Mutants of a nanobody against a bacterial monooxygenase

Target, a bacterial monooxygenase: MSTPAISADSKVAMVLMKSEEADATIDVLQVDQPDVKIVDRGPYWYLEHPSEIRVDMARVSQEMGGKDITIGQWLVVMTTFVGRAETDDNSFRVTSEMLELNDPVPAAAS

Starting nanobody, numbered sequentially: QLQLVESGGGLVQAGGSMRLSCAASGTIFDYLMGWHRQAPGKQRELVAKIFNTKEEYDDSVKGRFTISRDNTKNTVYLQMNSLKVEDTAVYYCAAEDIFEPDYDYWGQGTQVTVSS

The two are predicted to dock like this:
């Protein structure tokens, strides 16, 4: 029995529902991160990369002819992801890196 | 181990309508659900897909067929209107993982026959 999903630990992925915002995001990524794999699944775009996908709202807005898009509006079309997500007012980033913990001492007793 | 069972097929005259159902054995919310069909001697082809709020249709059925889903019943439907003889096929329900395109489940199929 094959289990091709096992390799998901070593990559990041995201799903963008087809939309003006998603299409603009695809165009931005083809320039800014040309090594992101982009697959048309029909109702949505599937994106994957071994380590990181970054989306800057200013770049997406630029591709939309200067229409302002907020991170909140963009997140409506980004329905799900695989990886560690970091979001600020103007960008979304998903990485394969382990969470950065503020704990200086790992649990050595277990 | 998602199991899919299609129903609703049969014989219908050209110009008629028919609704297919696909009952799933578990939650379908996280799957790209779809209908495919295979006519005798032809390869299986996509008819329609649905995920979340978006649907996509093959050009040959656009405007005539509607895919829909009921997540509370774990059921996907295909409403087929204005049926043509060329729509005659075995119709299969499929569930594809949204991240792994080669990891999918298929039903056994239901025959739709459109007579002139």
């Amino acid at each position: 029995m094959s289990t091709p999903a096992i390799s998901a630990d070593s990559k990041v992925a995201m799903v963008l529902m087809k939309s003006e915002e998603a299409d603009a995001t695809i165009d931005v990524l083809q320039v800014d991160q040309p090594d992101v794999k982009i697959v048309d699944r029909g109702p949505y775009w599937y994106l994957e990369h071994p380590s990181e996908i970054r989306v800057d709202m200013a770049r997406v807005s630029q591709e939309m002819g200067g229409k302002d898009i907020t991170i909140g509006q963009w997140l409506v079309v980004m329905t799900t992801f695989v990886g560690r997500a970091e979001t600020d007012d103007n960008s979304f980033r998903v990485t394969s890196e382990m969470l950065e913990l503020n704990d200086p001492v790992p649990a050595a007793a277990s | 181990q998602l199991q899919l069972v299609e129903s609703g097929g049969g014989l219908v005259q050209a110009g008629g309508s028919m609704r297919l159902s696909c009952a799933a054995s578990g939650t379908i919310f996280d799957y790209l659900m779809g209908w495919h069909r295979q006519a005798p001697g032809k390869q299986r082809e996509l008819v329609a897909k649905i995920f979340n709020t978006k649907e996509e249709y093959d050009d040959s059925v656009k405007g005539r067929f509607t895919i829909s889903r009921d997540n509370t019943k774990n059921t996907v439907y295909l409403q087929m209107n204005s049926l043509k003889v060329e729509d005659t096929a075995v119709y299969y329900c499929a569930a594809e993982d949204i991240f792994e395109p080669d990891y999918d489940y298929w039903g056994q199929g239901t025959q739709v026959t459109v007579s002139s």

All structures and binding outcomes here are computed predictions, not assay measurements.

1. The first mutant is K54N+I98P+F99L+E100R. Binder K54 contacts target M17, K18 and P43, and the I98 backbone hydrogen-bonds to target R41 and Y44. F99 lies against target strand residues A13, V15, Y46 and T80 to V82, while E100 pairs with target K11. The predicted outcome is a large loss of binding. No reliable pose emerges to explain it, and the starting design remains the current lead.

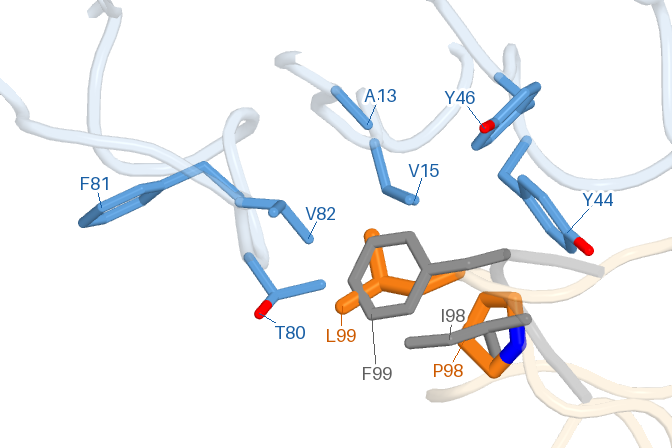
F99L and I98P near target V15, Y44, Y46 and V82, with old side chains gray, new ones orange and target residues blue. Dashes in these pictures mark polar contacts in a single prediction; some don't hold up in repeat predictions, and the text doesn't count them.

2. L32Y+E56T+F99V+P101E alters F99 and three binder residues resting on the target's R41 to Y44 stretch. Carrying it, the binder is predicted to be severely impaired relative to the current lead. Its placement is uncertain, leaving the cause open.

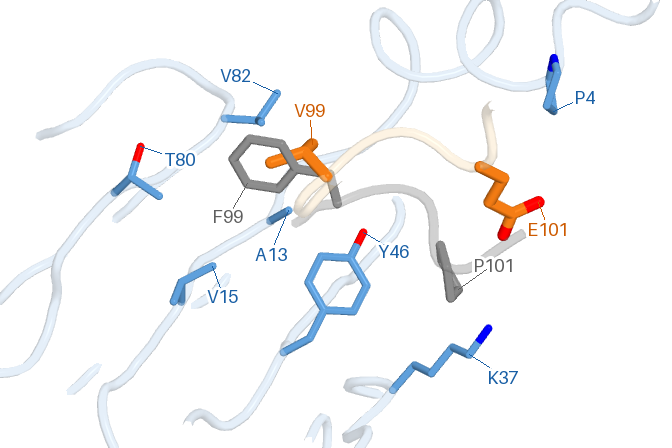
F99V and P101E overlaid on the earlier pose, near target V15, Y46 and V82.

3. L32I+E56Q+D97G+I98L changes two binder residues touching target P43 (L32, E56) and two whose backbones bond to target R41 (D97, I98). In the model, it appears to compromise binding badly. No dependable pose results; glycine may loosen CDR3, but its effect is not isolated.

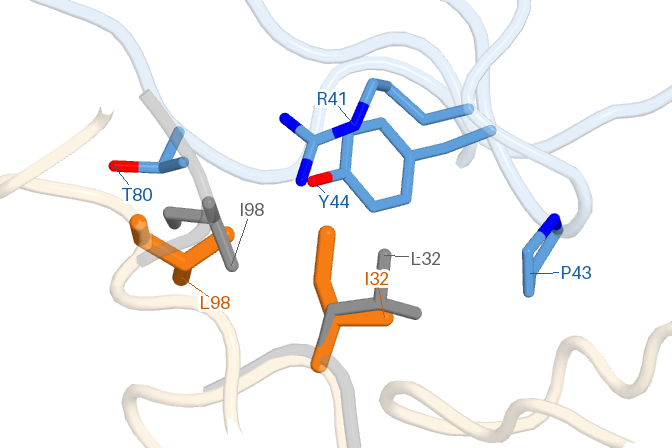
I98L and L32I overlaid on the earlier pose, near target R41, P43 and Y44.

4. In L32G+I98P+E100P+Y103L, the original L32 and I98 both meet target R41 and Y44, E100 pairs with target K11, and Y103 has no stable contact. Following these mutations, the target is expected to be bound far worse than by the current lead. The complex is too uncertain to show why.

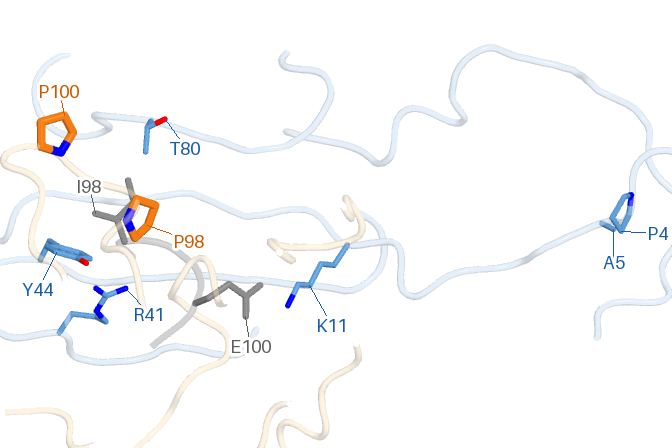
I98P and E100P near target K11, R41 and Y44.

5. K54N+D97N+F99I+P101A changes K54 beside target M17, F99 on the target strands, and D97 and P101 at target R41. The computed outcome is a gain in binding, and this mutant becomes the current lead. N54 keeps the hydrogen bond to the target K18 backbone and adds one to that of P43, so a short amide may suit these loops. I99 covers less surface, touching target Y46 and V82. N97 retains the backbone bond to target R41, which A101 only grazes, and E100 loses its salt bridge. No mutation can be credited alone.

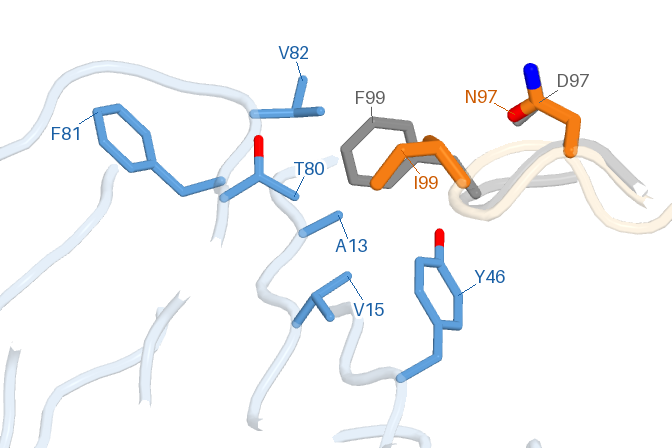
F99I and D97N with target V15, Y46 and V82.

6. E56Y+I98P+D104V replaces E56 on target G42, I98 at target R41 and Y44, and D104, which lacks a steady partner. Carrying it, the binder is modelled as greatly impaired. No trustworthy pose identifies the cause.

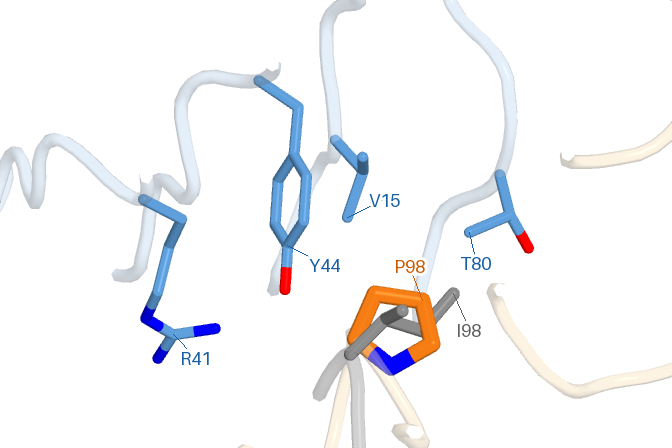
I98P near target V15, R41, Y44 and T80.

7. L32F+F51M+N54W alters three binder residues around target P43, with F51 and N54 also touching target M17. In the prediction, it appears to weaken binding sharply. The pose is unresolved, but larger rings could crowd the loop, and tryptophan lacks asparagine's amide.

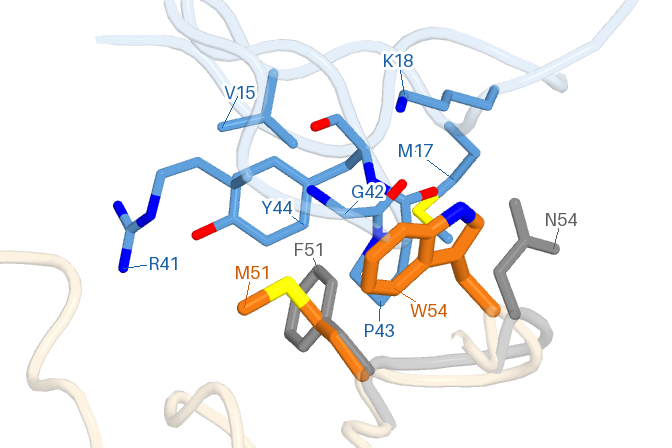
F51M and N54W overlaid on the earlier pose, near target M17, K18 and P43.

8. N52S+E56T+I99T changes the binder's contacts with target M17, G42, and Y46 and V82, respectively. Following it, the target is expected to be bound much less well. There is no reliable pose, though threonine's hydroxyl plausibly suits the largely nonpolar strand surface poorly.

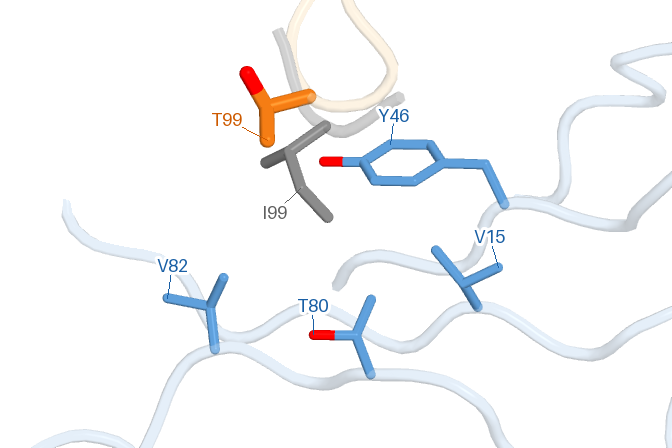
I99T overlaid on the earlier pose, near target V15, Y46 and V82.

9. I98P+I99L+A101P alters CDR3, where I98 bonds to target R41 and Y44, I99 meets target Y46 and V82, and A101 grazes target R41. The predicted outcome is a large loss of binding. Without a credible pose, the contacts offer no explanation.

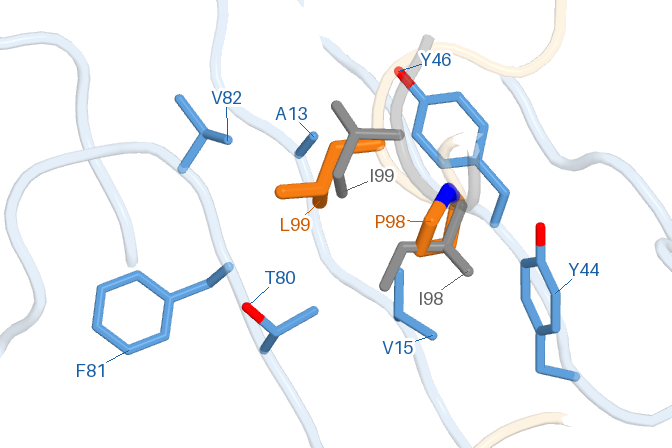
I99L and I98P near target Y44, Y46 and V82.

10. D30N+I98P+I99L repeats two of those mutations and changes binder D30, which has no lasting contact. Carrying it, the binder is again predicted to be severely impaired, with no settled placement. Suspicion falls on the shared I98P+I99L pair, without separating its members.

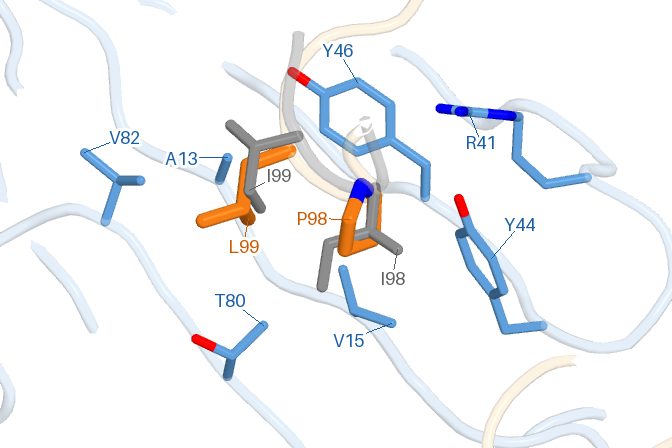
I99L and I98P near target R41, Y44, Y46 and V82.

11. E56D+I98P+A101P changes E56 on target G42, along with I98 and A101 near target R41. In the model, it appears to be neutral, and the current lead stays. D56 touches target G42 and P43, P98 keeps the packing and backbone bond with target Y44, and I99 reaches target A13. Binder L32, N97 and P98 lose contacts with target R41, which P101 only skims. Proline is thus tolerated at 98, and comparison with mutant 9 suggests that leucine fits poorly at 99.

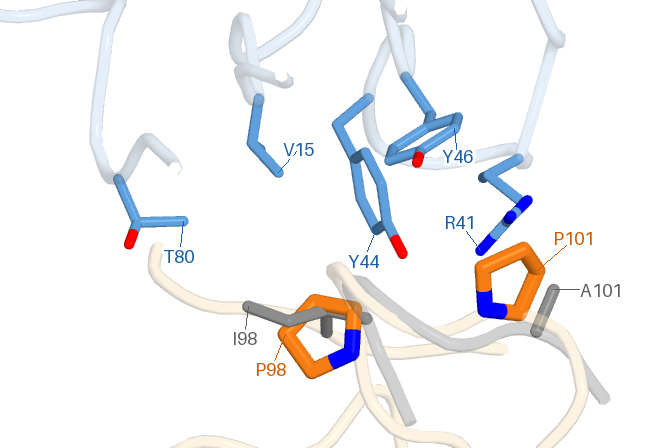
I98P and A101P near target R41, Y44 and Y46.

12. L32A+E56Y+I98P replaces L32 on target R41, P43 and Y44, E56 on target G42, and I98 at target R41 and Y44. Following it, the target is expected to be bound better, making this the current lead. A32 touches only target Y44, Y56 rests on target G42, and P98 lies against target Y44 with a backbone bond to R41. Binder E96 trades its salt bridge with target R41 for a hydrogen bond to Y44, and binder N97 loses its backbone bond. I99 leaves target Y46 and gains A13 and M14. Mutant 6 shares E56Y+I98P, so the difference lies in taking alanine at 32, keeping D104, or both; alanine may give CDR3 room to settle.

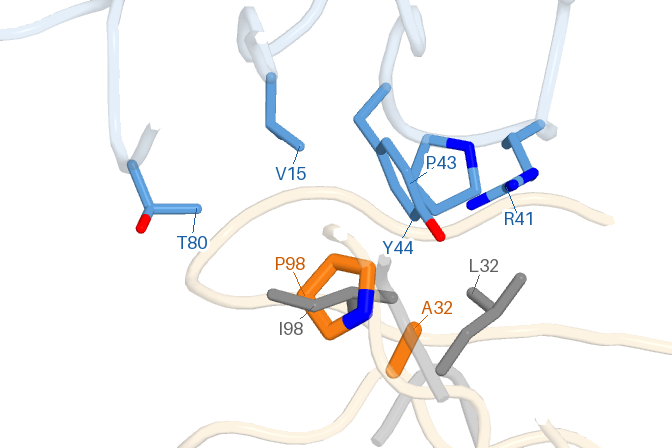
I98P and L32A near target R41, P43 and Y44.

13. In K49V+N54D+A101Q, the original K49 bonds to the target backbone at R41 and N54 does so at target K18 and P43, while A101 is peripheral. The computed outcome is a large loss of binding. The pose shifts, those bonds vanish, and F51 leaves target M17 and P43, although Q101 gains a bond to target R41. K49 and N54 may together hold CDR2 in register.

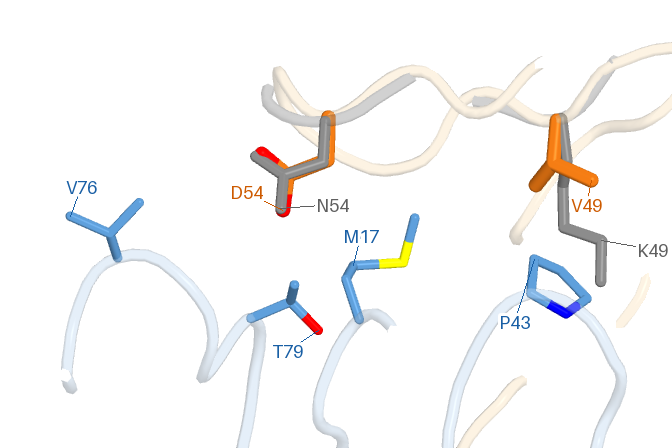
N54D and K49V near target M17, P43 and T79, with the old binder overlaid on the new pose.

14. Y56I+P98Y+I99S changes Y56 on target G42, P98 on target Y44, and I99 on the target strands. Carrying it, the binder is predicted to be greatly impaired. No firm pose emerges, but serine is probably too small and polar to replace isoleucine.

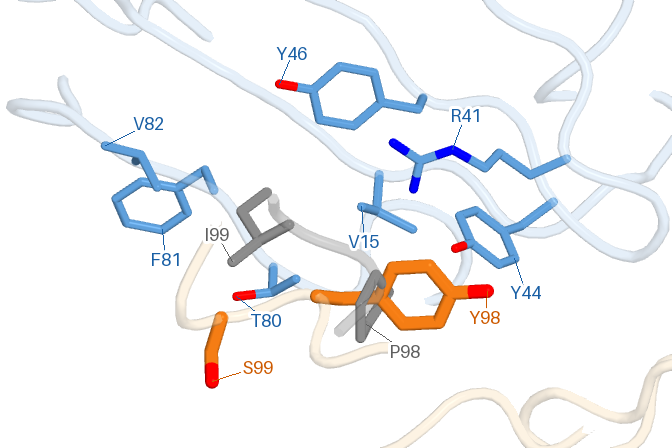
I99S and P98Y overlaid on the earlier pose, near target Y44, T80 and V82.

15. I50Y+E55G+I99V alters I50 and E55, which brush target P43, and I99, which covers target A13, M14 and T80 to V82. In the model, it appears to compromise binding. V99 retains only target T80 and V82, Y50 makes no stable contact, and G55 stays marginal. F51 loses target P43, while E96 regains its salt bridge. Valine's shorter reach may contribute, as may a disturbed CDR2.

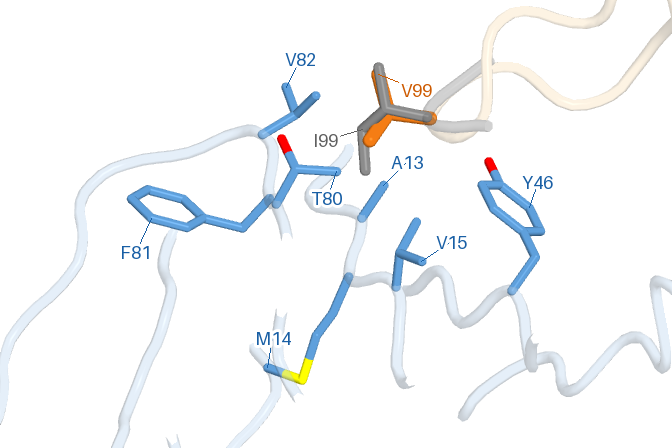
I99V near target A13, M14, T80 and V82.

16. K49E+Y56K+E96D changes K49 at target R41 and P43, Y56 at target G42, and E96 at target R41 and Y44. Following it, the target is expected to be bound far worse. The pose is uncertain; reversing the charge at 49 and shortening 96 could break their hydrogen bonds.

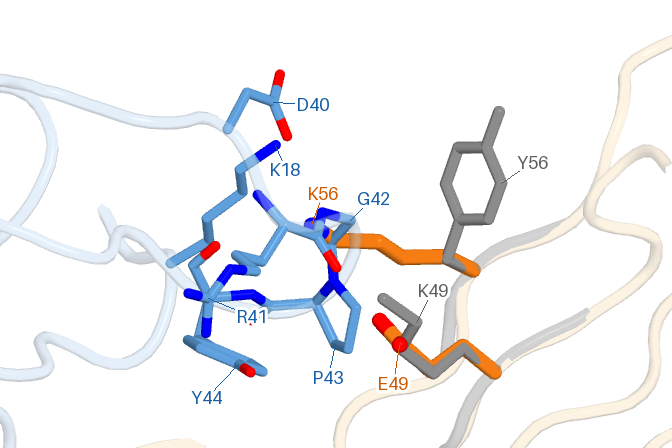
K49E and Y56K overlaid on the earlier pose, near target D40, R41, G42 and P43.

17. N52L+E55T+E100R replaces N52 on target M17, E55 at the edge of target P43, and E100, whose backbone now bonds to target R41. The predicted outcome is a gain in binding, and this becomes the current lead. L52 spans target M17 and T79, T55 stays marginal, and R100 has no steady partner. Added nonpolar packing by leucine is a plausible reason, though it is not tested alone.

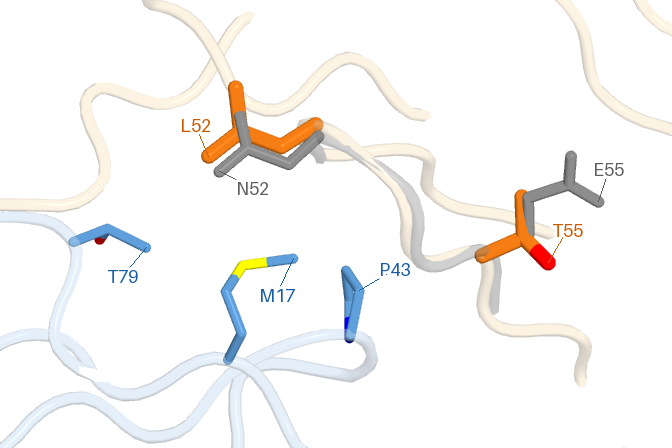
N52L and E55T near target M17, P43 and T79.

18. L52F+P98K+I99D changes L52 on target M17 and T79, P98 at target R41 and Y44, and I99 on the target strands. Carrying it, the binder is modelled as severely impaired. No reliable pose remains, and burying aspartate against nonpolar residues is likely to be costly.

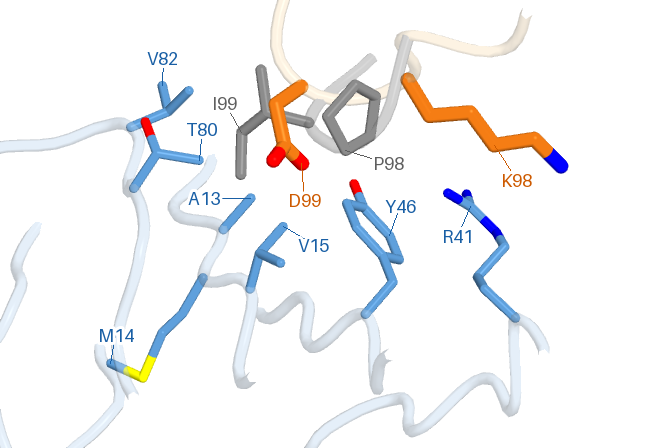
I99D and P98K overlaid on the earlier pose, near target A13, V15, R41 and V82.

19. N54D+T55V+E96R+P98N alters N54, bonded to the target backbone, the marginal T55, and E96 and P98 at target R41 and Y44. In the prediction, it appears to weaken binding greatly. Placement is uncertain, but aspartate cannot donate hydrogen bonds as asparagine does, and R96 may repel target R41.

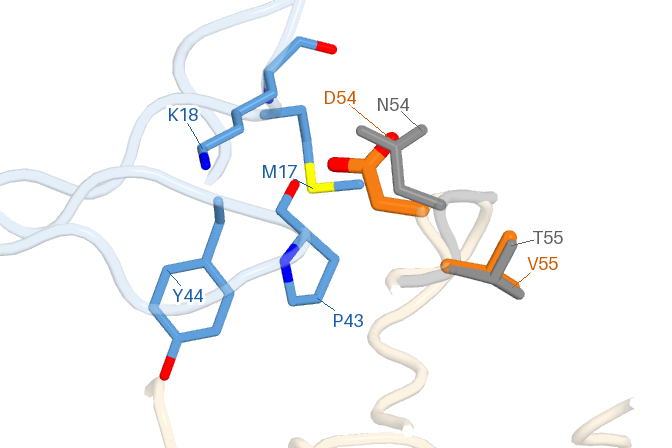
N54D and T55V overlaid on the earlier pose, near target M17, K18 and P43.

The best design overall is mutant 17: QLQLVESGGGLVQAGGSMRLSCAASGTIFDYAMGWHRQAPGKQRELVAKIFLTNTYYDDSVKGRFTISRDNTKNTVYLQMNSLKVEDTAVYYCAAENPIRADYDYWGQGTQVTVSS

It carries L32A+N52L+K54N+E55T+E56Y+D97N+I98P+F99I+E100R+P101A and is predicted to bind far better than the starting nanobody, with moderate confidence in the modelled interface.

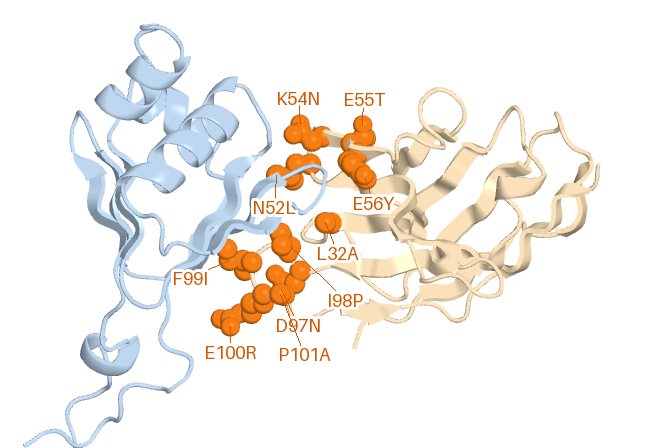
The final complex, with the target pale blue, the binder pale orange and side chains differing from the start as orange spheres.

The predictions favor a binder that combines nonpolar packing on the target's strands with hydrogen bonds to its loops. Isoleucine is preferred at binder position 99, covering target A13 to V15 and T80 to V82. Hydrophobic F51 and L52 meet target M17, while K49 and N54 supply hydrogen bonds to the target backbone at R41, K18 and P43. Around target Y44, the favored combination is a small A32, an acidic E96 and P98, with Y56 resting on target G42 and P43.

The predictions disfavor polar or charged residues at binder position 99, and also leucine or valine there. They also argue against aromatic residues at 32, aspartate or tryptophan at 54, and replacing K49 or E96. Every mutant carries several mutations, so these preferences are inferred from combinations.